# A minibinder against a sugar ABC transporter substrate-binding protein

Target, a sugar ABC transporter substrate-binding protein from Pseudomonadota: MKRCIKVFSVLTAISAAYAAPAMAREYPVGGPVQAHDMEIAANYLIGVDMAPMTKDMAMGTDTIHLETDVHATADNPWGFPDGAWVPYIGVDYTLTKKGSSWKNEGVLHAMTAKDGAHYANNVKMDGPGTYTVVFRYSSPETNGFLHHTDKETGTPGFWAPFTESFTFNYPQK

Starting minibinder, 67 residues: MSRSRRYEYRTARKEFEFDLRDPNHRDQLERVIDYYARRGFKILKMELLPGDRLVVTFLRRRRRRRR

Predicted complex (target, then binder):
Amino acid sequence: MKRCIKVFSVLTAISAAYAAPAMAREYPVGGPVQAHDMEIAANYLIGVDMAPMTKDMAMGTDTIHLETDVHATADNPWGFPDGAWVPYIGVDYTLTKKGSSWKNEGVLHAMTAKDGAHYANNVKMDGPGTYTVVFRYSSPETNGFLHHTDKETGTPGFWAPFTESFTFNYPQK
Amino acid sequence: MSRSRRYEYRTARKEFEFDLRDPNHRDQLERVIDYYARRGFKILKMELLPGDRLVVTFLRRRRRRRR
């Protein structure tokens, strides 16, 4: 049944879209890119609520849910399945706005949603503009994730801290 | 089939909006589609809205176990 025309109407889809009124829309920030045996992407959403509340969780107007998705590639040396979310990464962000001295820095937290685990936080923006985000990733093993080192079952360690930088417009038109 | 095949992703729906007037988004679109395809998503819908805004909805259904 393919698509009849459209999705085959898979209306199925349409019926499933019964939750449509509240679907949180994702706006691309950057990626996907491959680095360090991982595939990395970033997006933002608006209107995401989280629990438990943390002190660094922004609220109010001009707030986005900034997220990065980090998944192992098929050839990763750590024993993750292809596409598995990589846990225990430390993620810091730095946001800047083109033509301004404004800056916002903070951390992302590991969390889960219906589509899986990721790293994110609610963060304050400075109104419409072109922004650059720099994410700094620290390795799982520096954040408490152990790995075997014996000859029979061992894996190599992870990677040295690294950054990924993306430029995006907020709000996306 | 191995037991690991019993772990399937939950039903998930993701909706992206691309600004096709932005060259970066045009470059990203193919990579995003490929990224989600490799993770078991299918494109449920693509809708071109006024202003060259492209909304792509991905759906990944959870496979049920045995019958």

The binder's first strand pairs with the target backbone at E26, running past target R25, Y27 and P28, with D115 near one end and Q172 and K173 near the other. Its first helix lies across target P28, G31, P32 and E39.

Structures and outcomes are computed, not measured: each binding change reflects how a structure prediction model rates that variant's interface. Each candidate is made from and compared with the template, the best design so far. Swaps always name binder residues.

## The first strand and the adjoining loop

Candidate 1 is E17→K + F18→L. Binder E17 forms a salt bridge with target R25, lies against Y27 and makes backbone hydrogen bonds to E26 and Q172; binder F18 rests on target P28. Predicted affinity is far lower, and no reliable pose emerges. A lysine facing target R25 may be repelled, though either swap could contribute.

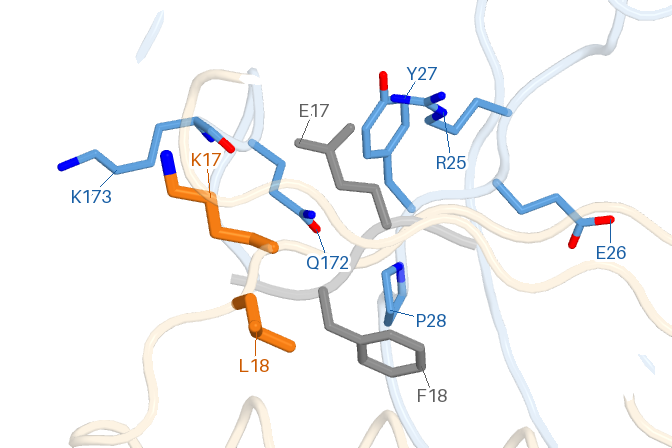
E17→K + F18→L overlaid on the template's pose, with old side chains gray, new ones orange, and target residues including R25, Y27 and P28 blue. Dashes in these pictures mark polar contacts in a single prediction; the description keeps to bonds found in a majority of the models.

Candidate 2 is D19→S + R21→H. Binder D19 touches target Q172 and K173, and binder R21 puts a positive charge near that same lysine. This is a much poorer predicted binder, with no dependable placement. Losing the aspartate may cost more than relieving the repulsion gains.

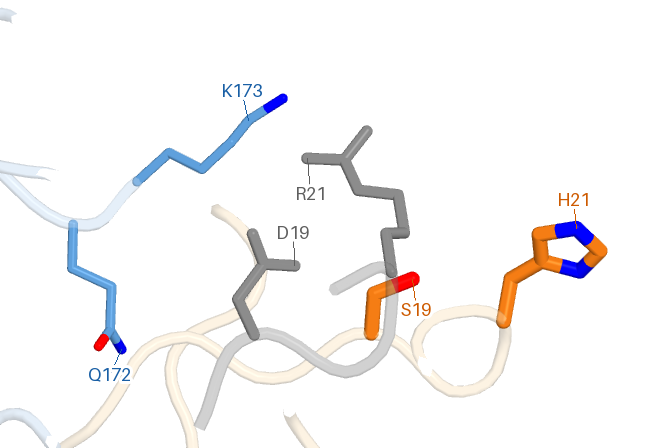
D19→S + R21→H overlaid on the template's pose beside target Q172 and K173.

Candidate 3 is F18→Y + R61→N. Binder F18 sits on target P28, while R61, in the binder's third strand, has no lasting target contact. Predicted binding is essentially unchanged, and the template stays. The tyrosine still covers target P28, suggesting room for a hydroxyl on this ring.

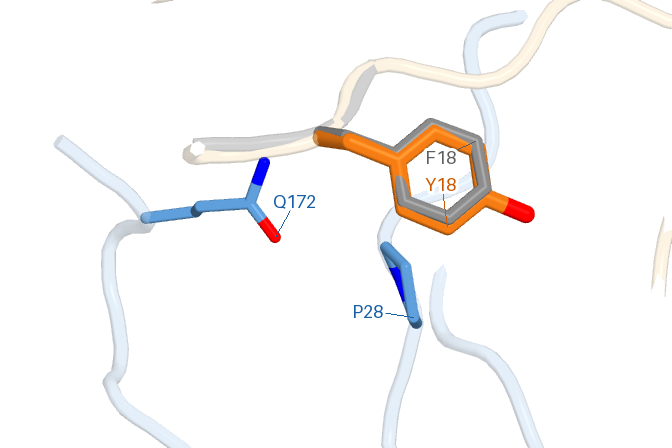
F18→Y with target P28 and Q172.

Candidate 4 is F16→Y + E17→W. Binder F16 touches target E26, P28 and N43, and binder E17 pairs with target R25. The candidate underperforms in silico. The tyrosine adds a hydrogen bond to target N43 and the tryptophan keeps the backbone bonds, but binder positions 15 and 17 both lose their salt bridges to target R25, a plausible cause.

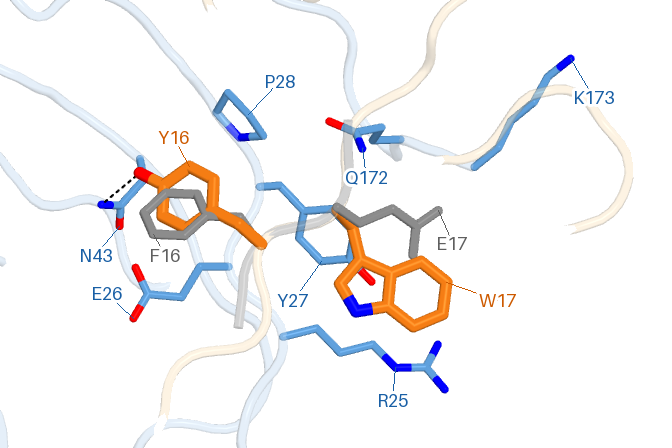
F16→Y + E17→W among target R25, E26, Y27, P28 and N43.

## The first helix and the strand beside it

Candidate 5 is D19→S + R38→K. Binder D19 meets target Q172 and K173; binder R38 forms a salt bridge with target E39. The pair is predicted to diminish binding sharply, leaving the pose uncertain. D19→S is shared with candidate 2, which casts suspicion on the serine without isolating it.

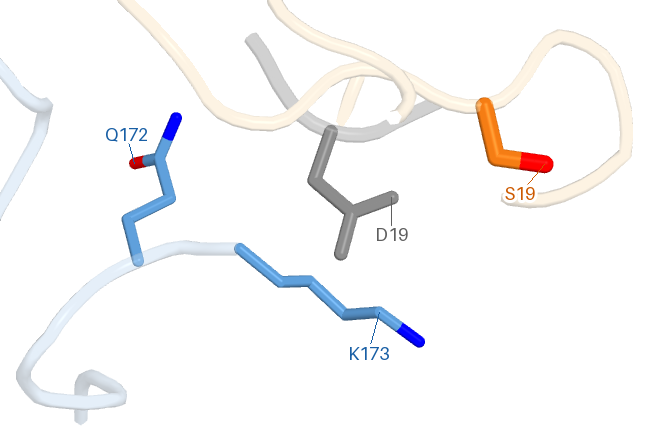
D19→S overlaid on the template's pose near target Q172 and K173.

Candidate 6 is E17→Q + Y35→F. Binder E17 offsets the charge of target R25, and binder Y35 lies on target P32 and E39. It is predicted to bind far more weakly. Removing the glutamate's charge may contribute, but there is no trustworthy pose to explain the size of the drop.

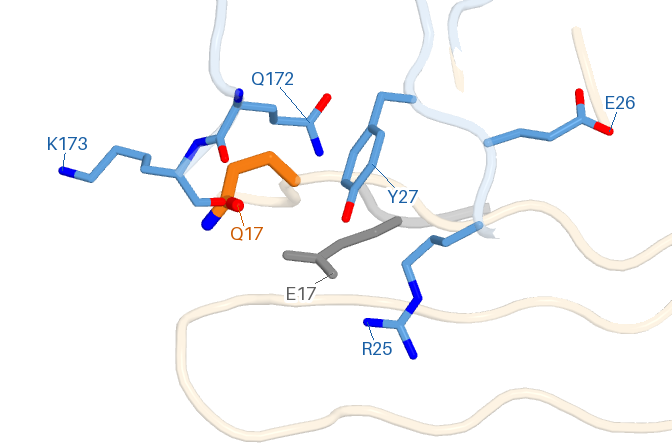
E17→Q overlaid on the template's pose near target R25, Y27 and Q172.

Candidate 7 is Q28→M + L48→R. Binder Q28 hydrogen-bonds to the backbone of target G31; L48, in the binder's second strand, has no regular partner on the target. This is a better predicted binder and becomes the template. The methionine lies along target P28, G30 and G31, and binder H25 gains a hydrogen bond to the target P28 backbone. A flexible nonpolar chain probably suits this proline and glycine surface, although the new arginine could help without touching it.

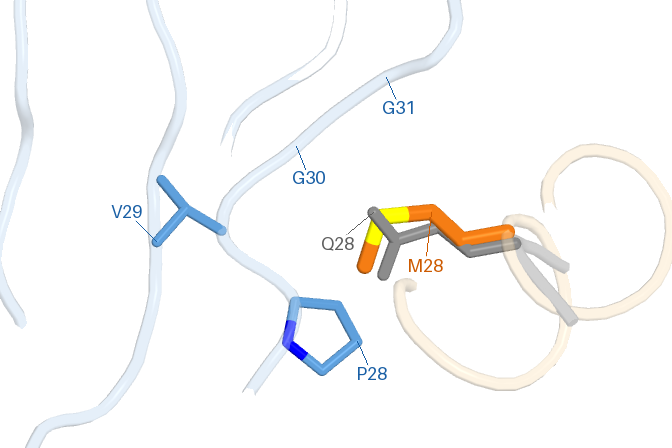
Q28→M beside target P28, V29, G30 and G31.

Candidate 8 is F16→I + Y35→F. Binder F16 contacts target E26, P28 and N43, while binder Y35 contacts target P32 and E39. Predicted affinity is higher, and both swaps join the template. The isoleucine keeps target E26 and P28, and the phenylalanine additionally reaches target A41 and D69. Shedding the hydroxyl may let the ring settle more broadly, but the credit cannot be divided, and candidate 6 shows that Y35→F does not guarantee a gain.

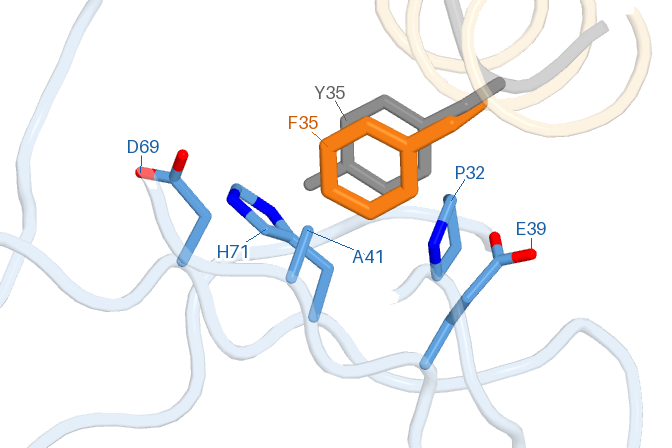
Y35→F among target P32, E39, A41, D69 and H71.

## Around target R25, P28 and P32

Candidate 9 is E15→N + R31→Y. Binder E15 forms a salt bridge with target R25 and pairs with the E26 backbone; binder R31 leans on target P32 and hydrogen-bonds to its backbone. The candidate underperforms heavily in silico. Strand pairing survives and the tyrosine still touches target P32, but the salt bridge and the arginine's hydrogen bond vanish. Either loss could matter.

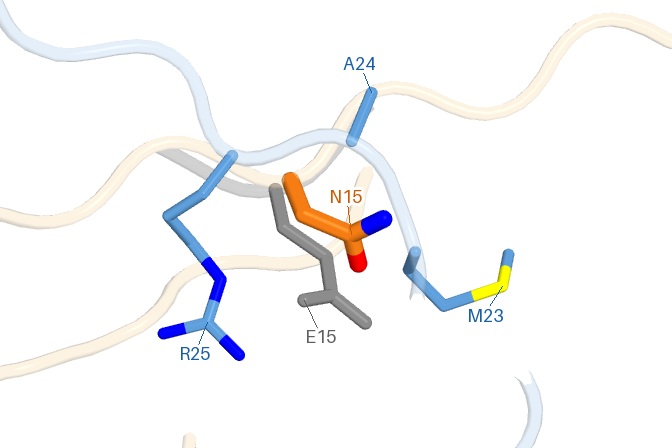
E15→N with target M23, A24 and R25.

Candidate 10 is E17→Q alone, replacing the other glutamate paired with target R25. Predicted affinity is lower. Glutamine preserves the packing and backbone bonds, and it hydrogen-bonds to target R25 and Q172. Since the shape hardly changes, the missing negative charge is the likely cause: neutral hydrogen bonds seem not to replace this salt bridge.

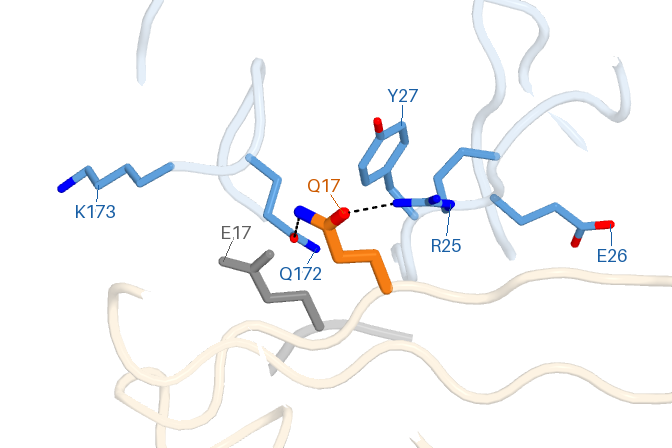
E17→Q with target R25, E26, Y27 and Q172.

Candidate 11 is H25→N, at a helix position that touches target P28 and Q172. It is predicted to bind more weakly. The asparagine only grazes those residues, so the larger, flat histidine ring probably fills the space better.

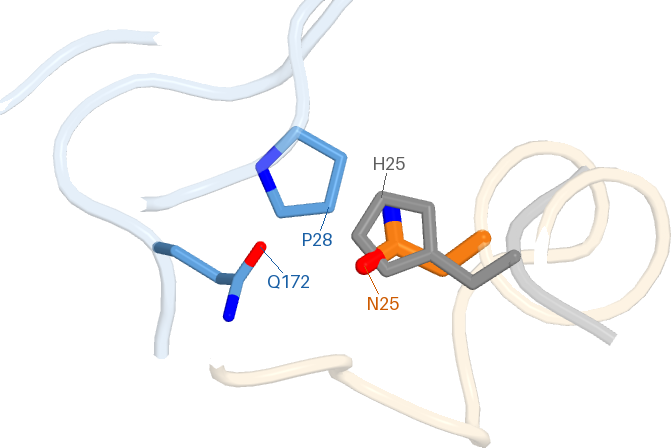
H25→N beside target P28 and Q172.

## Around target D115 and H71

Candidate 12 is K14→M + R39→H. Binder K14 forms salt bridges with target E26 and D115. Binder R39, initially paired with target E39, now touches and hydrogen-bonds to target H71. Predicted affinity falls steeply, and the binder finds no convincing position. Methionine cannot pair with the two acids, a likely cost, though the histidine's share is unknown.

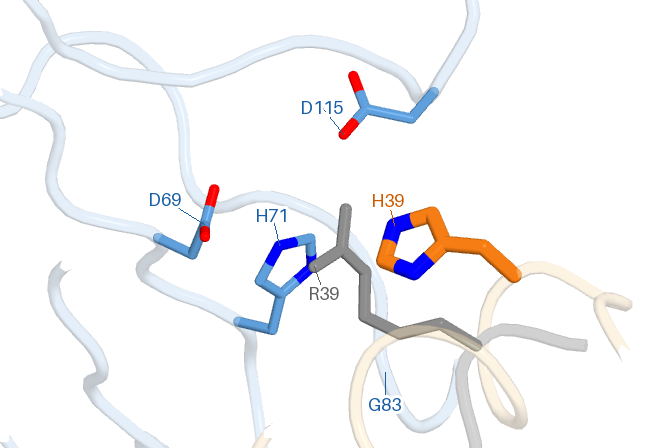
R39→H overlaid on the template's pose near target D69, H71, G83 and D115.

Candidate 13 is K14→F + R60→Q. Both old residues engage target D115, the lysine by charge and the arginine through a hydrogen bond to its backbone. This is a far poorer predicted binder, again without a reliable pose. Removing two positive side chains plausibly loosens the hold on this acidic patch.

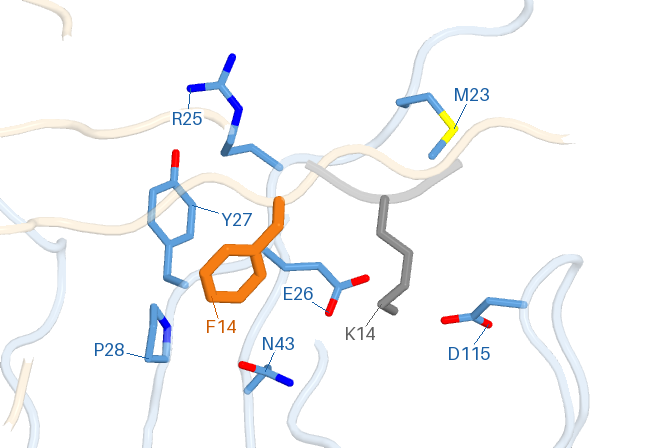
K14→F overlaid on the template's pose, with target residues including E26, N43 and D115.

Candidate 14 is R39→D alone, reversing the charge of the residue bonded to target H71. The swap is predicted to boost binding and enters the template. Aspartate still touches target H71, without the hydrogen bond, while binder Y36 gains one to target D69. With that acid nearby, charge attraction is an unconvincing explanation; the shorter side chain may instead let the helix seat more closely.

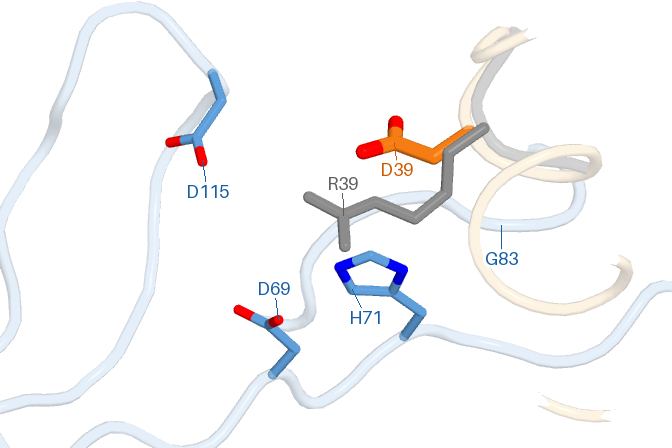
R39→D with target D69, H71, G83 and D115.

## Charged contacts across strand and helix

Candidate 15 is E17→D + R60→F. Binder E17 pairs with target R25, and binder R60 bonds to the backbone of target D115. It is predicted to bind much more weakly. Aspartate retains the salt bridge, but phenylalanine makes no persistent contact, and the pose shifts, costing binder I16, H25 and R31 some of their contacts. The shorter acid may pull the strand out of place, or the lost arginine may release it.

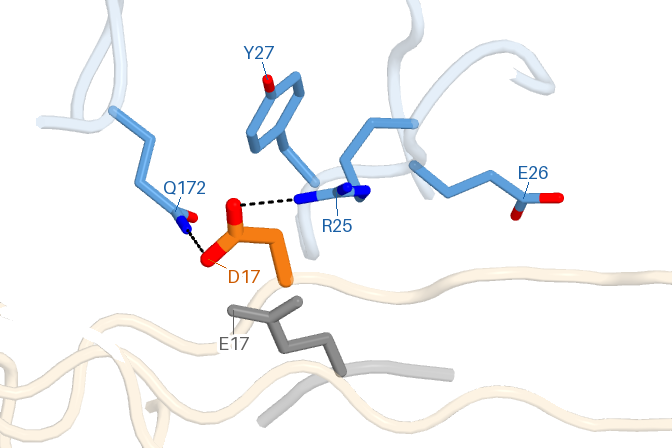
E17→D with target R25, E26, Y27 and Q172.

Candidate 16 is F35→Y + R38→L. Binder F35 now covers target P32, E39, A41, D69 and H71. Binder R38 forms salt bridges with target E39 and D82 and bonds to the A72 backbone. Predicted affinity is far lower. In a shifted pose, the tyrosine hydrogen-bonds to the backbones of target E39 and D69 but leaves H71, and the leucine scarcely reaches E39 and D82. The new bonds apparently cannot offset the lost arginine network, and the hydroxyl may itself be unhelpful.

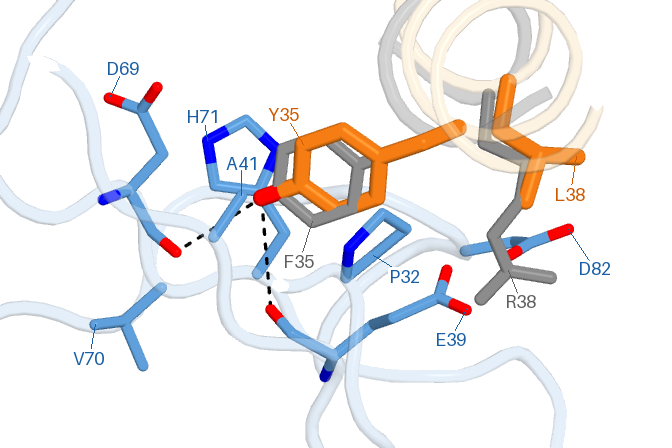
F35→Y + R38→L among target P32, E39, A41, D69, H71 and D82.

Candidate 17 is A12→L + K14→Y. Binder A12 rests against target D115, and binder K14 bridges target E26 and D115. The pair is predicted to diminish binding greatly, with no credible pose. Every candidate lacking this lysine fares similarly, which points to its charge, although each carries a second swap.

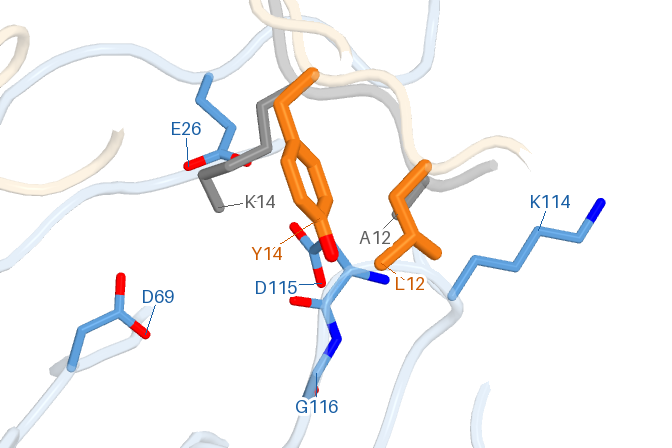
A12→L + K14→Y overlaid on the template's pose near target E26, K114, D115 and G116.

## The whole interface

The best design is candidate 14, carrying F16→I + Q28→M + Y35→F + R39→D + L48→R. It is a far better predicted binder than the start, and its interface is modelled with confidence.

Final sequence: MSRSRRYEYRTARKEIEFDLRDPNHRDMLERVIDFYARDGFKILKMERLPGDRLVVTFLRRRRRRRR

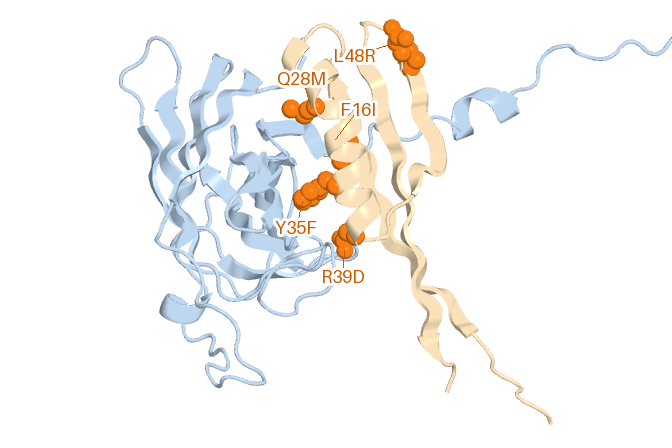
The final complex, with the target pale blue, the binder pale orange, and side chains that differ from the start as orange spheres.

The predictions favor a binder strand paired with the backbone of target E26 and lined with complementary charges: glutamates at binder 15 and 17 for target R25, and lysine at binder 14 for target E26 and D115, supported by binder R60. Target P28 is best covered by binder I16, an aromatic ring at 18, histidine at 25 and methionine at 28. Farther along the binder helix, they favor phenylalanine at 35 over target P32 and A41, arginine at 38 for target E39 and D82, and a short aspartate at 39 beside target H71, with binder Y36 bonding to target D69.

Single swaps argue against neutralizing binder E17 or shrinking binder H25 to asparagine. Paired swaps, less conclusively, warn against replacing binder K14, E15, D19, R31, R38 or R60. Above all, the predictions favor keeping the salt bridges to target R25 and the acidic patches, since added hydrogen bonds do not make up for them in these candidates.